# Designing a minibinder against an ASCH domain

The binder covers a patch of loops, strands and helices on an ASCH domain-containing protein from Bacilli, where tyrosines, prolines and polar side chains lie among an arginine and several lysines.

Target sequence: MTISLLISIYPRHWAVIKNRKKNFEFRPWNISSEKTIDLWVYETSPTKALKYKLIVAPAIIELSKTQHYFMSDELFYQYIDEGKYAYEIIGLEYLETPIELKELKKMGVTAPQNFAYLNKYNELQEKLKKAETKKLF

Starting design, a three-helix minibinder of 91 residues: MTPEEKARARRQLQARLQELSDASSWAPGVYSDDPEDAEDFEQFNREYLEDILEDYPGLDPGVLEAFRRRYTELAARIVADIRARYAAKQQ

In silico complex, binder last:
Amino acid sequence: MTISLLISIYPRHWAVIKNRKKNFEFRPWNISSEKTIDLWVYETSPTKALKYKLIVAPAIIELSKTQHYFMSDELFYQYIDEGKYAYEIIGLEYLETPIELKELKKMGVTAPQNFAYLNKYNELQEKLKKAETKKLF
Amino acid sequence: MTPEEKARARRQLQARLQELSDASSWAPGVYSDDPEDAEDFEQFNREYLEDILEDYPGLDPGVLEAFRRRYTELAARIVADIRARYAAKQQ
Repeated sequence: MTISLLISIYPRHWAVIKNRKKNFEFRPWNISSEKTIDLWVYETSPTKALKYKLIVAPAIIELSKTQHYFMSDELFYQYIDEGKYAYEIIGLEYLETPIELKELKKMGVTAPQNFAYLNKYNELQEKLKKAETKKLF
Repeated sequence: MTPEEKARARRQLQARLQELSDASSWAPGVYSDDPEDAEDFEQFNREYLEDILEDYPGLDPGVLEAFRRRYTELAARIVADIRARYAAKQQ
């Protein structure tokens, strides 16, 4: 069963993620999972909408010896030393119709400060199951 | 609002302050892989505060104003801390 979260990301990170120049999403929380995790992203002002989904691998705190990433190993371990967990971004899908904050609030959803489990929001979860997405990678 | 509803609302607001405080324990690294994230964090929290306050239109105006003040002060302290950390890194 895939764990799905709602998180917030600032608009300026969209381009680096889309162009695959951001390999990891770093967060201070460790969600236990043996499978990929879906991160549904509320993009903050000025967008103010749930816009896309990141598919991420389970968290790591140690790089494999031979992997090649855009970010340096030094920067990676700097974040780990700060107490973060690294979720490798392995997929990106975006909603054909972003869900604006006004609509989210009508479903009882608030933009998360850290994260929220998607199953907390039954109406949103059902809407996302039916939503059309486009895969970028 | 009933006294019970008011008590619940106040506990919910205190939980929002705790949520922000918890983020400040981790947030400089979570929201700050870029020095400009301090401005984005400030903007996000300004908007988030207004969204929170819209959920409690029946709560006493003085309680709401006290919450707004505390939330704003905490968010500003976090922003200042983030900026100081990145200034120290940018010698």

All structures and binding effects here are calculated, and only experiments could confirm them. Each step mutates the reference, the best binder so far.

## The first loop and its flanking helices

Step 1. Binder G29, in helix 1, makes a backbone hydrogen bond to target K84. E47, in helix 2, hydrogen-bonds to target S45 and forms a salt bridge with K48. What follows from G to V at position 29 and E to S at position 47?

Result: Computed binding goes down, and the binder cannot be placed reliably. Valine may strain a backbone suited to glycine, but neither mutation is tested alone.

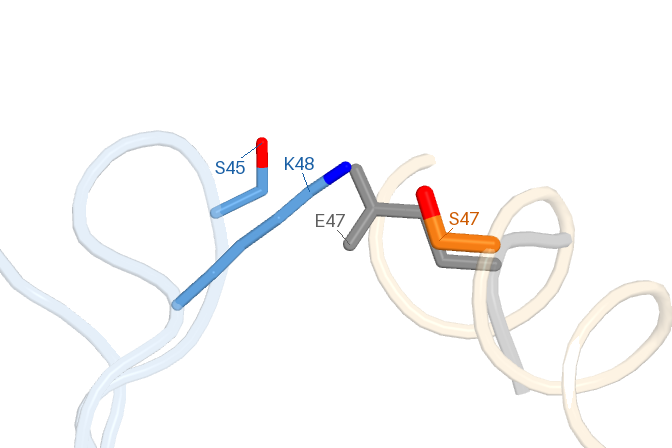
E to S at position 47, overlaid on the earlier pose near target S45 and K48, with the old side chain gray, the new one orange and target residues blue. Throughout, dashed lines are the polar contacts of just the one model drawn; only those that persist from model to model count as bonds in the text.

Step 2. Binder Y31, in the loop, rests against target Y10. Does Y to F at position 31 help?

Result: The variant is predicted to bind worse, with an uncertain pose. Only a hydroxyl is removed, and the contacts do not explain why that matters in this background.

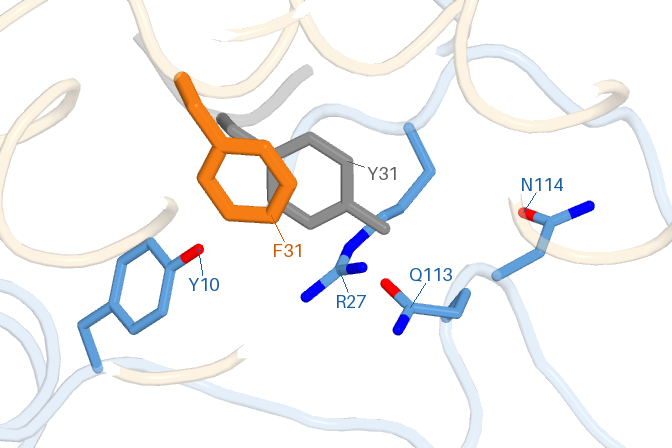
Y to F at position 31, with target Y10, R27 and Q113.

Step 3. What if G to L at position 29 joins Y to Q at position 31, altering the residues that meet target K84 and Y10?

Result: The calculation disfavors the pair and finds no dependable pose. Added bulk at 29 or loss of the ring at 31 could be responsible.

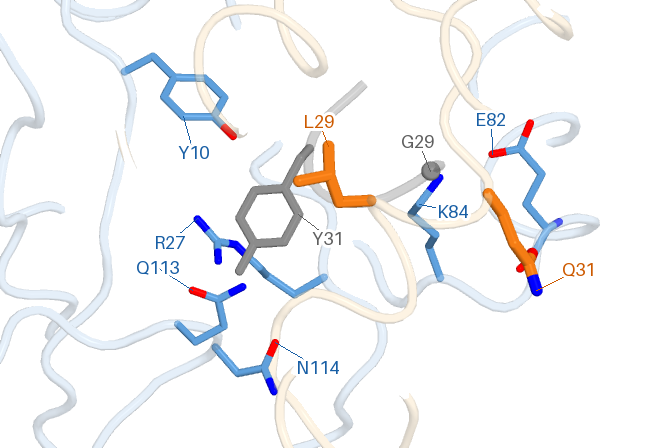
Y to Q at position 31 and G to L at position 29, overlaid on the earlier pose near target Y10 and K84.

Step 4. Binder D37, in helix 2, touches target Y10 and forms a salt bridge with R12. How does D to E at position 37 fare?

Result: The modelled interface improves, and this becomes the reference. E37 keeps the bridge but leaves Y10. Binder Y31 gains contact with target H13, D40 with R12, and Y48 hydrogen-bonds to the target's A111 backbone, while E47 eases away from K48. The benefit may lie in these adjustments more than in side-chain length itself.

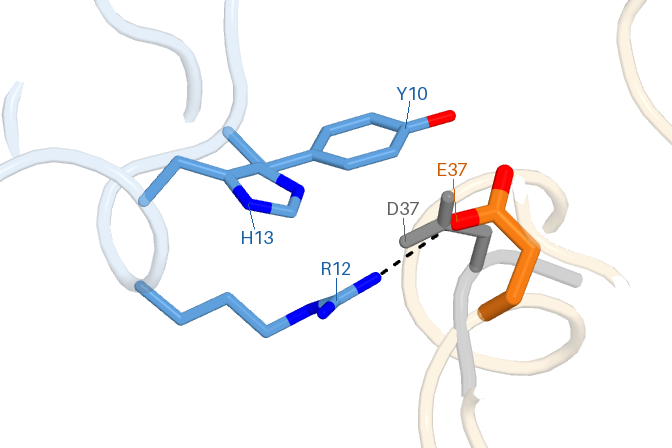
D to E at position 37, with target Y10, R12 and H13.

## Around target Q113 and R12

Step 5. Binder E19, in helix 1, touches target Q113 and hydrogen-bonds to its backbone, while E37 pairs with R12. What do E to P at position 19 and E to K at position 37 do?

Result: Predicted affinity is much lower, and the placement is unreliable. Proline can disrupt a helix and lysine would face a like charge, so either is suspect.

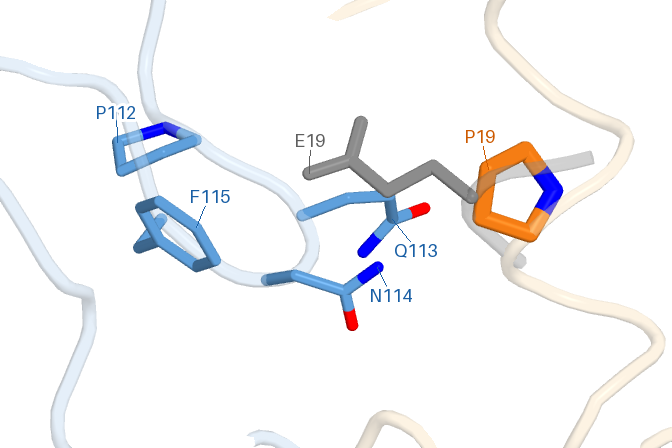
E to P at position 19, with target P112, Q113 and N114.

Step 6. Binder E19 meets target Q113, and F41, in helix 2, only grazes Y10. How about E to F at position 19 with F to Y at position 41?

Result: The modelled interface deteriorates, leaving no trustworthy pose. Phenylalanine cannot make the glutamate's hydrogen bond, though the new hydroxyl at 41 may also contribute.

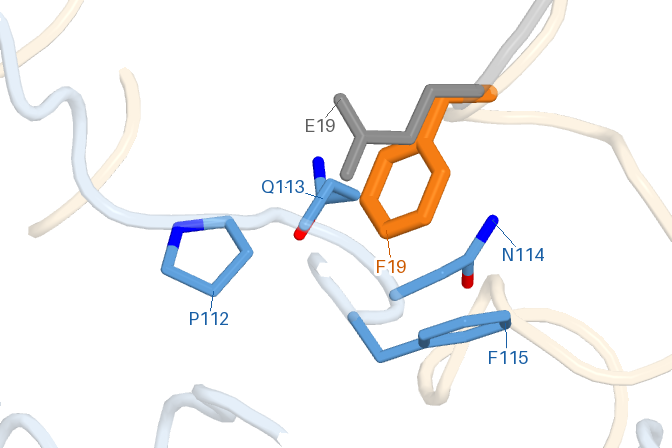
E to F at position 19, overlaid on the earlier pose near target Q113 and N114.

Step 7. In helix 2, D40 lies against target Y10 and R12, forming a salt bridge with the latter, and E47 hydrogen-bonds to S45. What comes of D to E at position 40 and E to D at position 47?

Result: Computed binding goes down. Both acids keep their partners, and D47 also touches target K48. However, binder Y31 loses target H13 and binder R85 loses its bridge to E82, suggesting that side-chain length can affect the fit elsewhere.

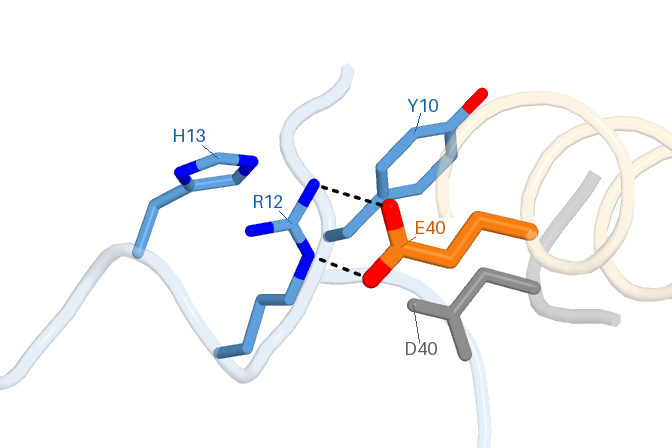
D to E at position 40, with target Y10, R12 and H13.

Step 8. Also in helix 2, N45 hydrogen-bonds to target Q113, while Y48 touches A111 and Q113 and bonds to the A111 backbone. What is the effect of N to Q at position 45 and Y to H at position 48?

Result: The calculation favors the pair, and both carry forward. Q45 keeps the bond to Q113, H48 touches only A111, and binder F44 gains contact with A111. Binder E19 loses its backbone bond to Q113, Y31 its contact with H13, and R85 its bridge to E82. A smaller ring at 48 may let F44 settle, but the contacts give no clear explanation.

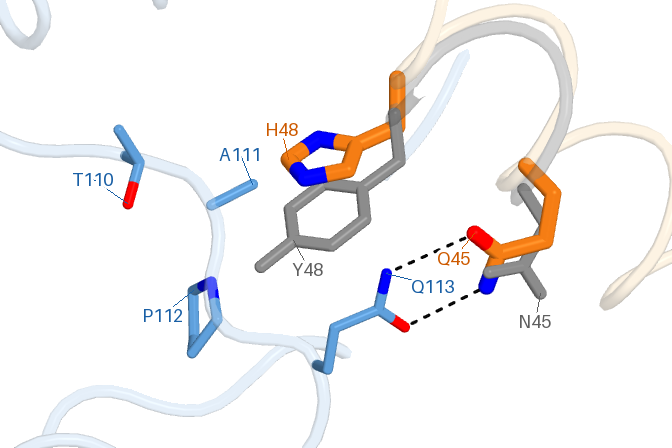
Y to H at position 48 and N to Q at position 45, with target A111, P112 and Q113.

## The edges of the patch

Step 9. Binder W26, in helix 1, lies against target P28 and N114. E54, in helix 2, forms a salt bridge with K105. What happens with W to G at position 26 and E to Y at position 54?

Result: The design is predicted to bind far worse and has no well-defined pose. Losing both a broad ring and a charge pair probably weakens two separate footholds.

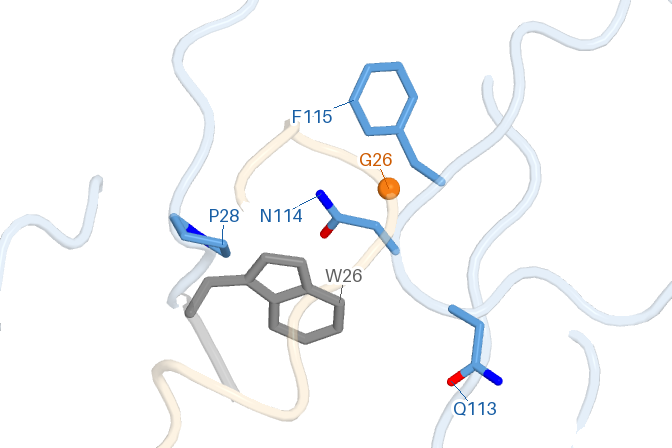
W to G at position 26, overlaid on the earlier pose near target P28 and N114.

Step 10. Binder D33, in the loop, hydrogen-bonds to target Y79. Does D to N at position 33 make a difference?

Result: Predicted affinity is essentially unchanged, so the reference stays. N33 touches Y79 without the hydrogen bond, suggesting that neither the bond nor the charge is critical here.

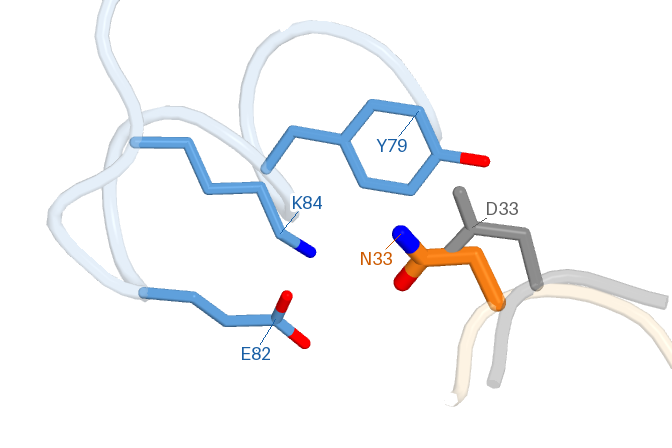
D to N at position 33, with target Y79, E82 and K84.

Step 11. Along helix 2, E37 pairs with target R12, E39 has no lasting partner, and E47 now only brushes S45 and K48. What about E to D at position 37, E to D at position 39 and E to S at position 47?

Result: Computed binding goes up, and all three enter the reference. D37 keeps the bridge, D39 stays free and S47 remains marginal. Binder F44 gains target Y10 and D55 gains K105, while H48 loses A111. No single mutation can be credited, but either acid evidently serves at 37, and the serine also seen in step 1 is tolerated here.

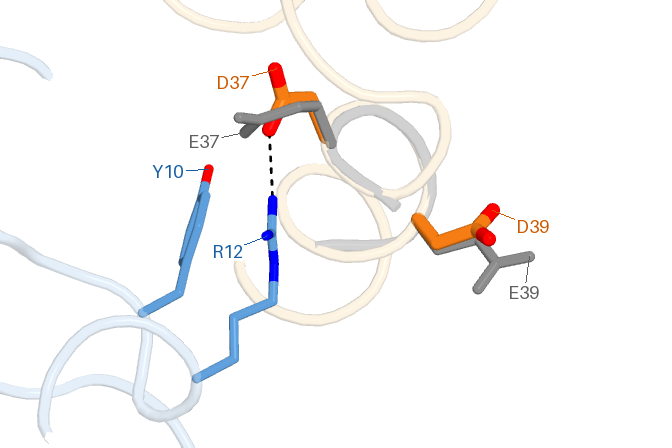
E to D at positions 37 and 39, with target Y10 and R12.

## Around target Y10 and its neighbors

Step 12. Binder W26 covers target P28, Q113 and N114, while F44, in helix 2, sits against Y10, T44 and A111. How do W to L at position 26 and F to I at position 44 fare?

Result: The modelled interface deteriorates sharply, and the pose becomes uncertain. Both replacements are hydrophobic, so the size and flat shape of one or both rings probably matter.

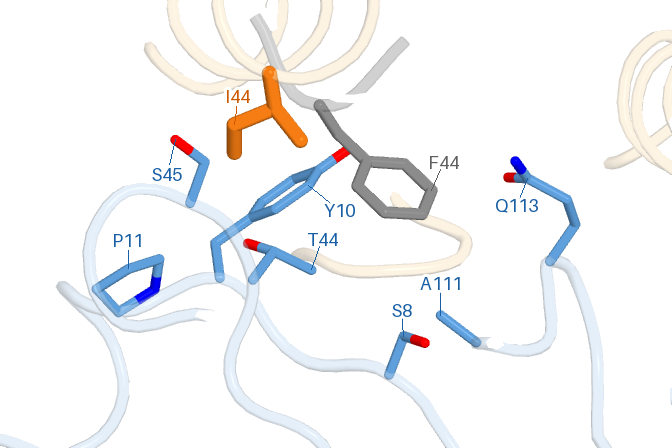
F to I at position 44, with target Y10, T44 and A111.

Step 13. Binder F41 skims target Y10, and F44 contacts Y10, T44 and A111. What follows from F to L at position 41 and F to M at position 44?

Result: The calculation strongly disfavors this pair and cannot place the binder with confidence. Flexible methionine may be a poor substitute for the ring, although leucine could also disturb the binder's own packing.

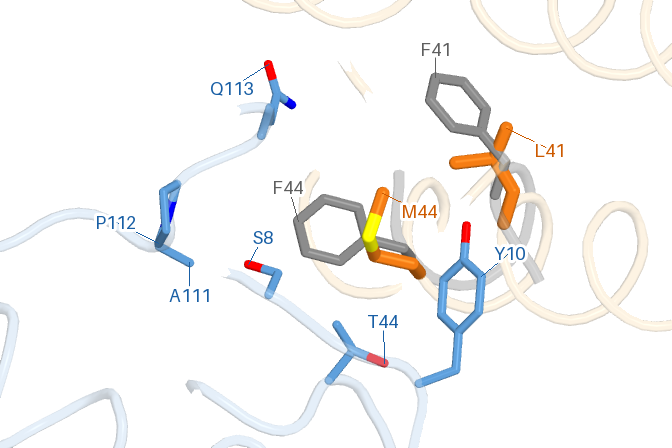
F to M at position 44 and F to L at position 41, with target Y10, T44 and A111.

Step 14. Binder L20 (helix 1), F41 and R85 (helix 3) make only glancing contact with target Q113, Y10 and E82, respectively. What do L to Y at position 20, F to E at position 41 and R to K at position 85 do?

Result: Predicted affinity is far lower, and the binder shifts. Y20 hydrogen-bonds to Q113 and E41 to Y10, while K85 brushes Y79 and E82. Binder P28, D34 and H48 gain contact with target S8, R12 and A111, but binder G29, V30 and Y31 lose target K84, P28 and Y10. The new bonds apparently cannot make up for dislodging that stretch.

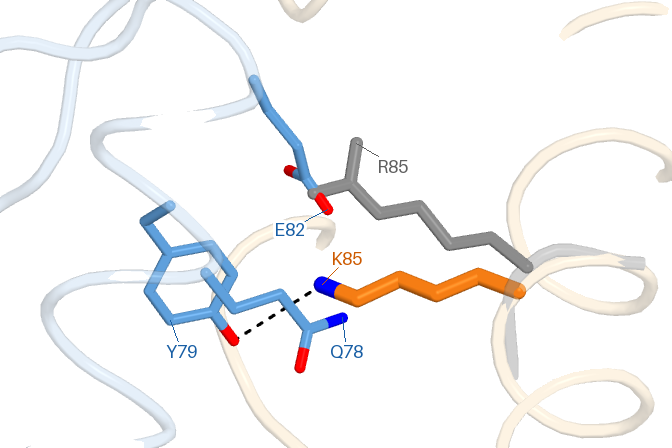
R to K at position 85, with the old binder overlaid on the new pose near target Y79 and E82.

Step 15. Binder Y31 rests on target Y10, and E36, in helix 2, touches R12 and forms a salt bridge with it. How does Y to F at position 31 fare alongside E to K at position 36?

Result: This variant is predicted to bind better and becomes the reference. F31 keeps Y10, K36 touches R12 without a bridge, and binder H48 regains target A111. With three other binder acids around R12, a fourth may be dispensable. Since F31 alone was disfavored in step 2, its effect may depend on background, or K36 may supply the gain.

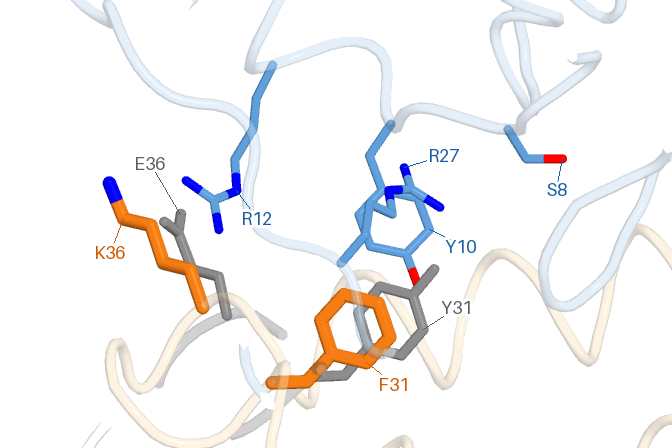
Y to F at position 31 and E to K at position 36, with target Y10 and R12.

Step 16. Binder D34, in the loop, and D40 both form salt bridges with target R12, and D40 also touches Y10. What comes of D to E at position 34 and D to W at position 40?

Result: Computed binding drops steeply, with no reliable pose. Tryptophan removes a charge and probably crowds the site, though the longer acid at 34 may share the blame.

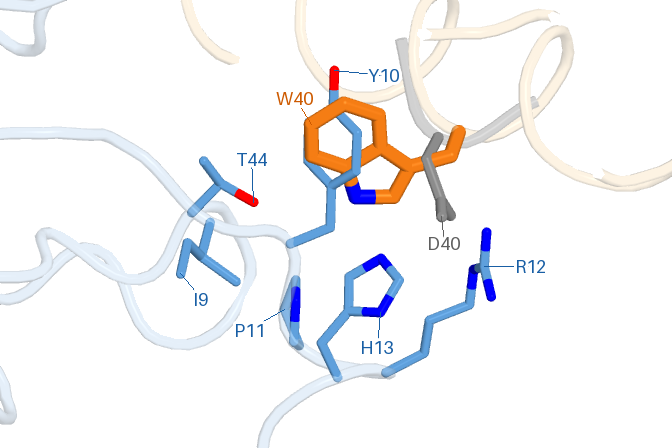
D to W at position 40, overlaid on the earlier pose near target Y10 and R12.

## What this target wants

The best design comes from step 15. It has a confidently modelled interface and is predicted to bind far better than the start, from which it differs by F31, K36, D39, Q45, S47 and H48.

Final sequence: MTPEEKARARRQLQARLQELSDASSWAPGVFSDDPKDADDFEQFQRSHLEDILEDYPGLDPGVLEAFRRRYTELAARIVADIRARYAAKQQ

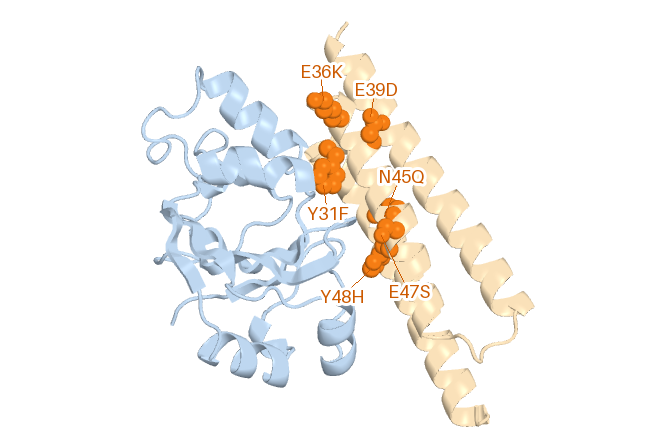
The final complex, with the target pale blue, the binder pale orange and side chains that differ from the start as orange spheres.

The predictions favor aromatic rings at three binder positions: W26 against target P28, Q113 and N114, F31 or Y31 against Y10, and F44 against Y10, T44 and A111. They also favor acids around target R12, with aspartate at 34 and 40 and either acid at 37. In the final model, binder Q45 and Y71 hydrogen-bond to target Q113, and H48 touches A111. Salt bridges line the edges: binder D51 with target K48, E54 and D55 with K105, D33 with K84, and K89 with E82.

The calculations argue against removing those rings, enlarging G29, replacing E19 with proline or phenylalanine, changing F41, or placing lysine at 37 or tryptophan at 40. These warnings all come from combined mutations, so the blame on any one position remains tentative.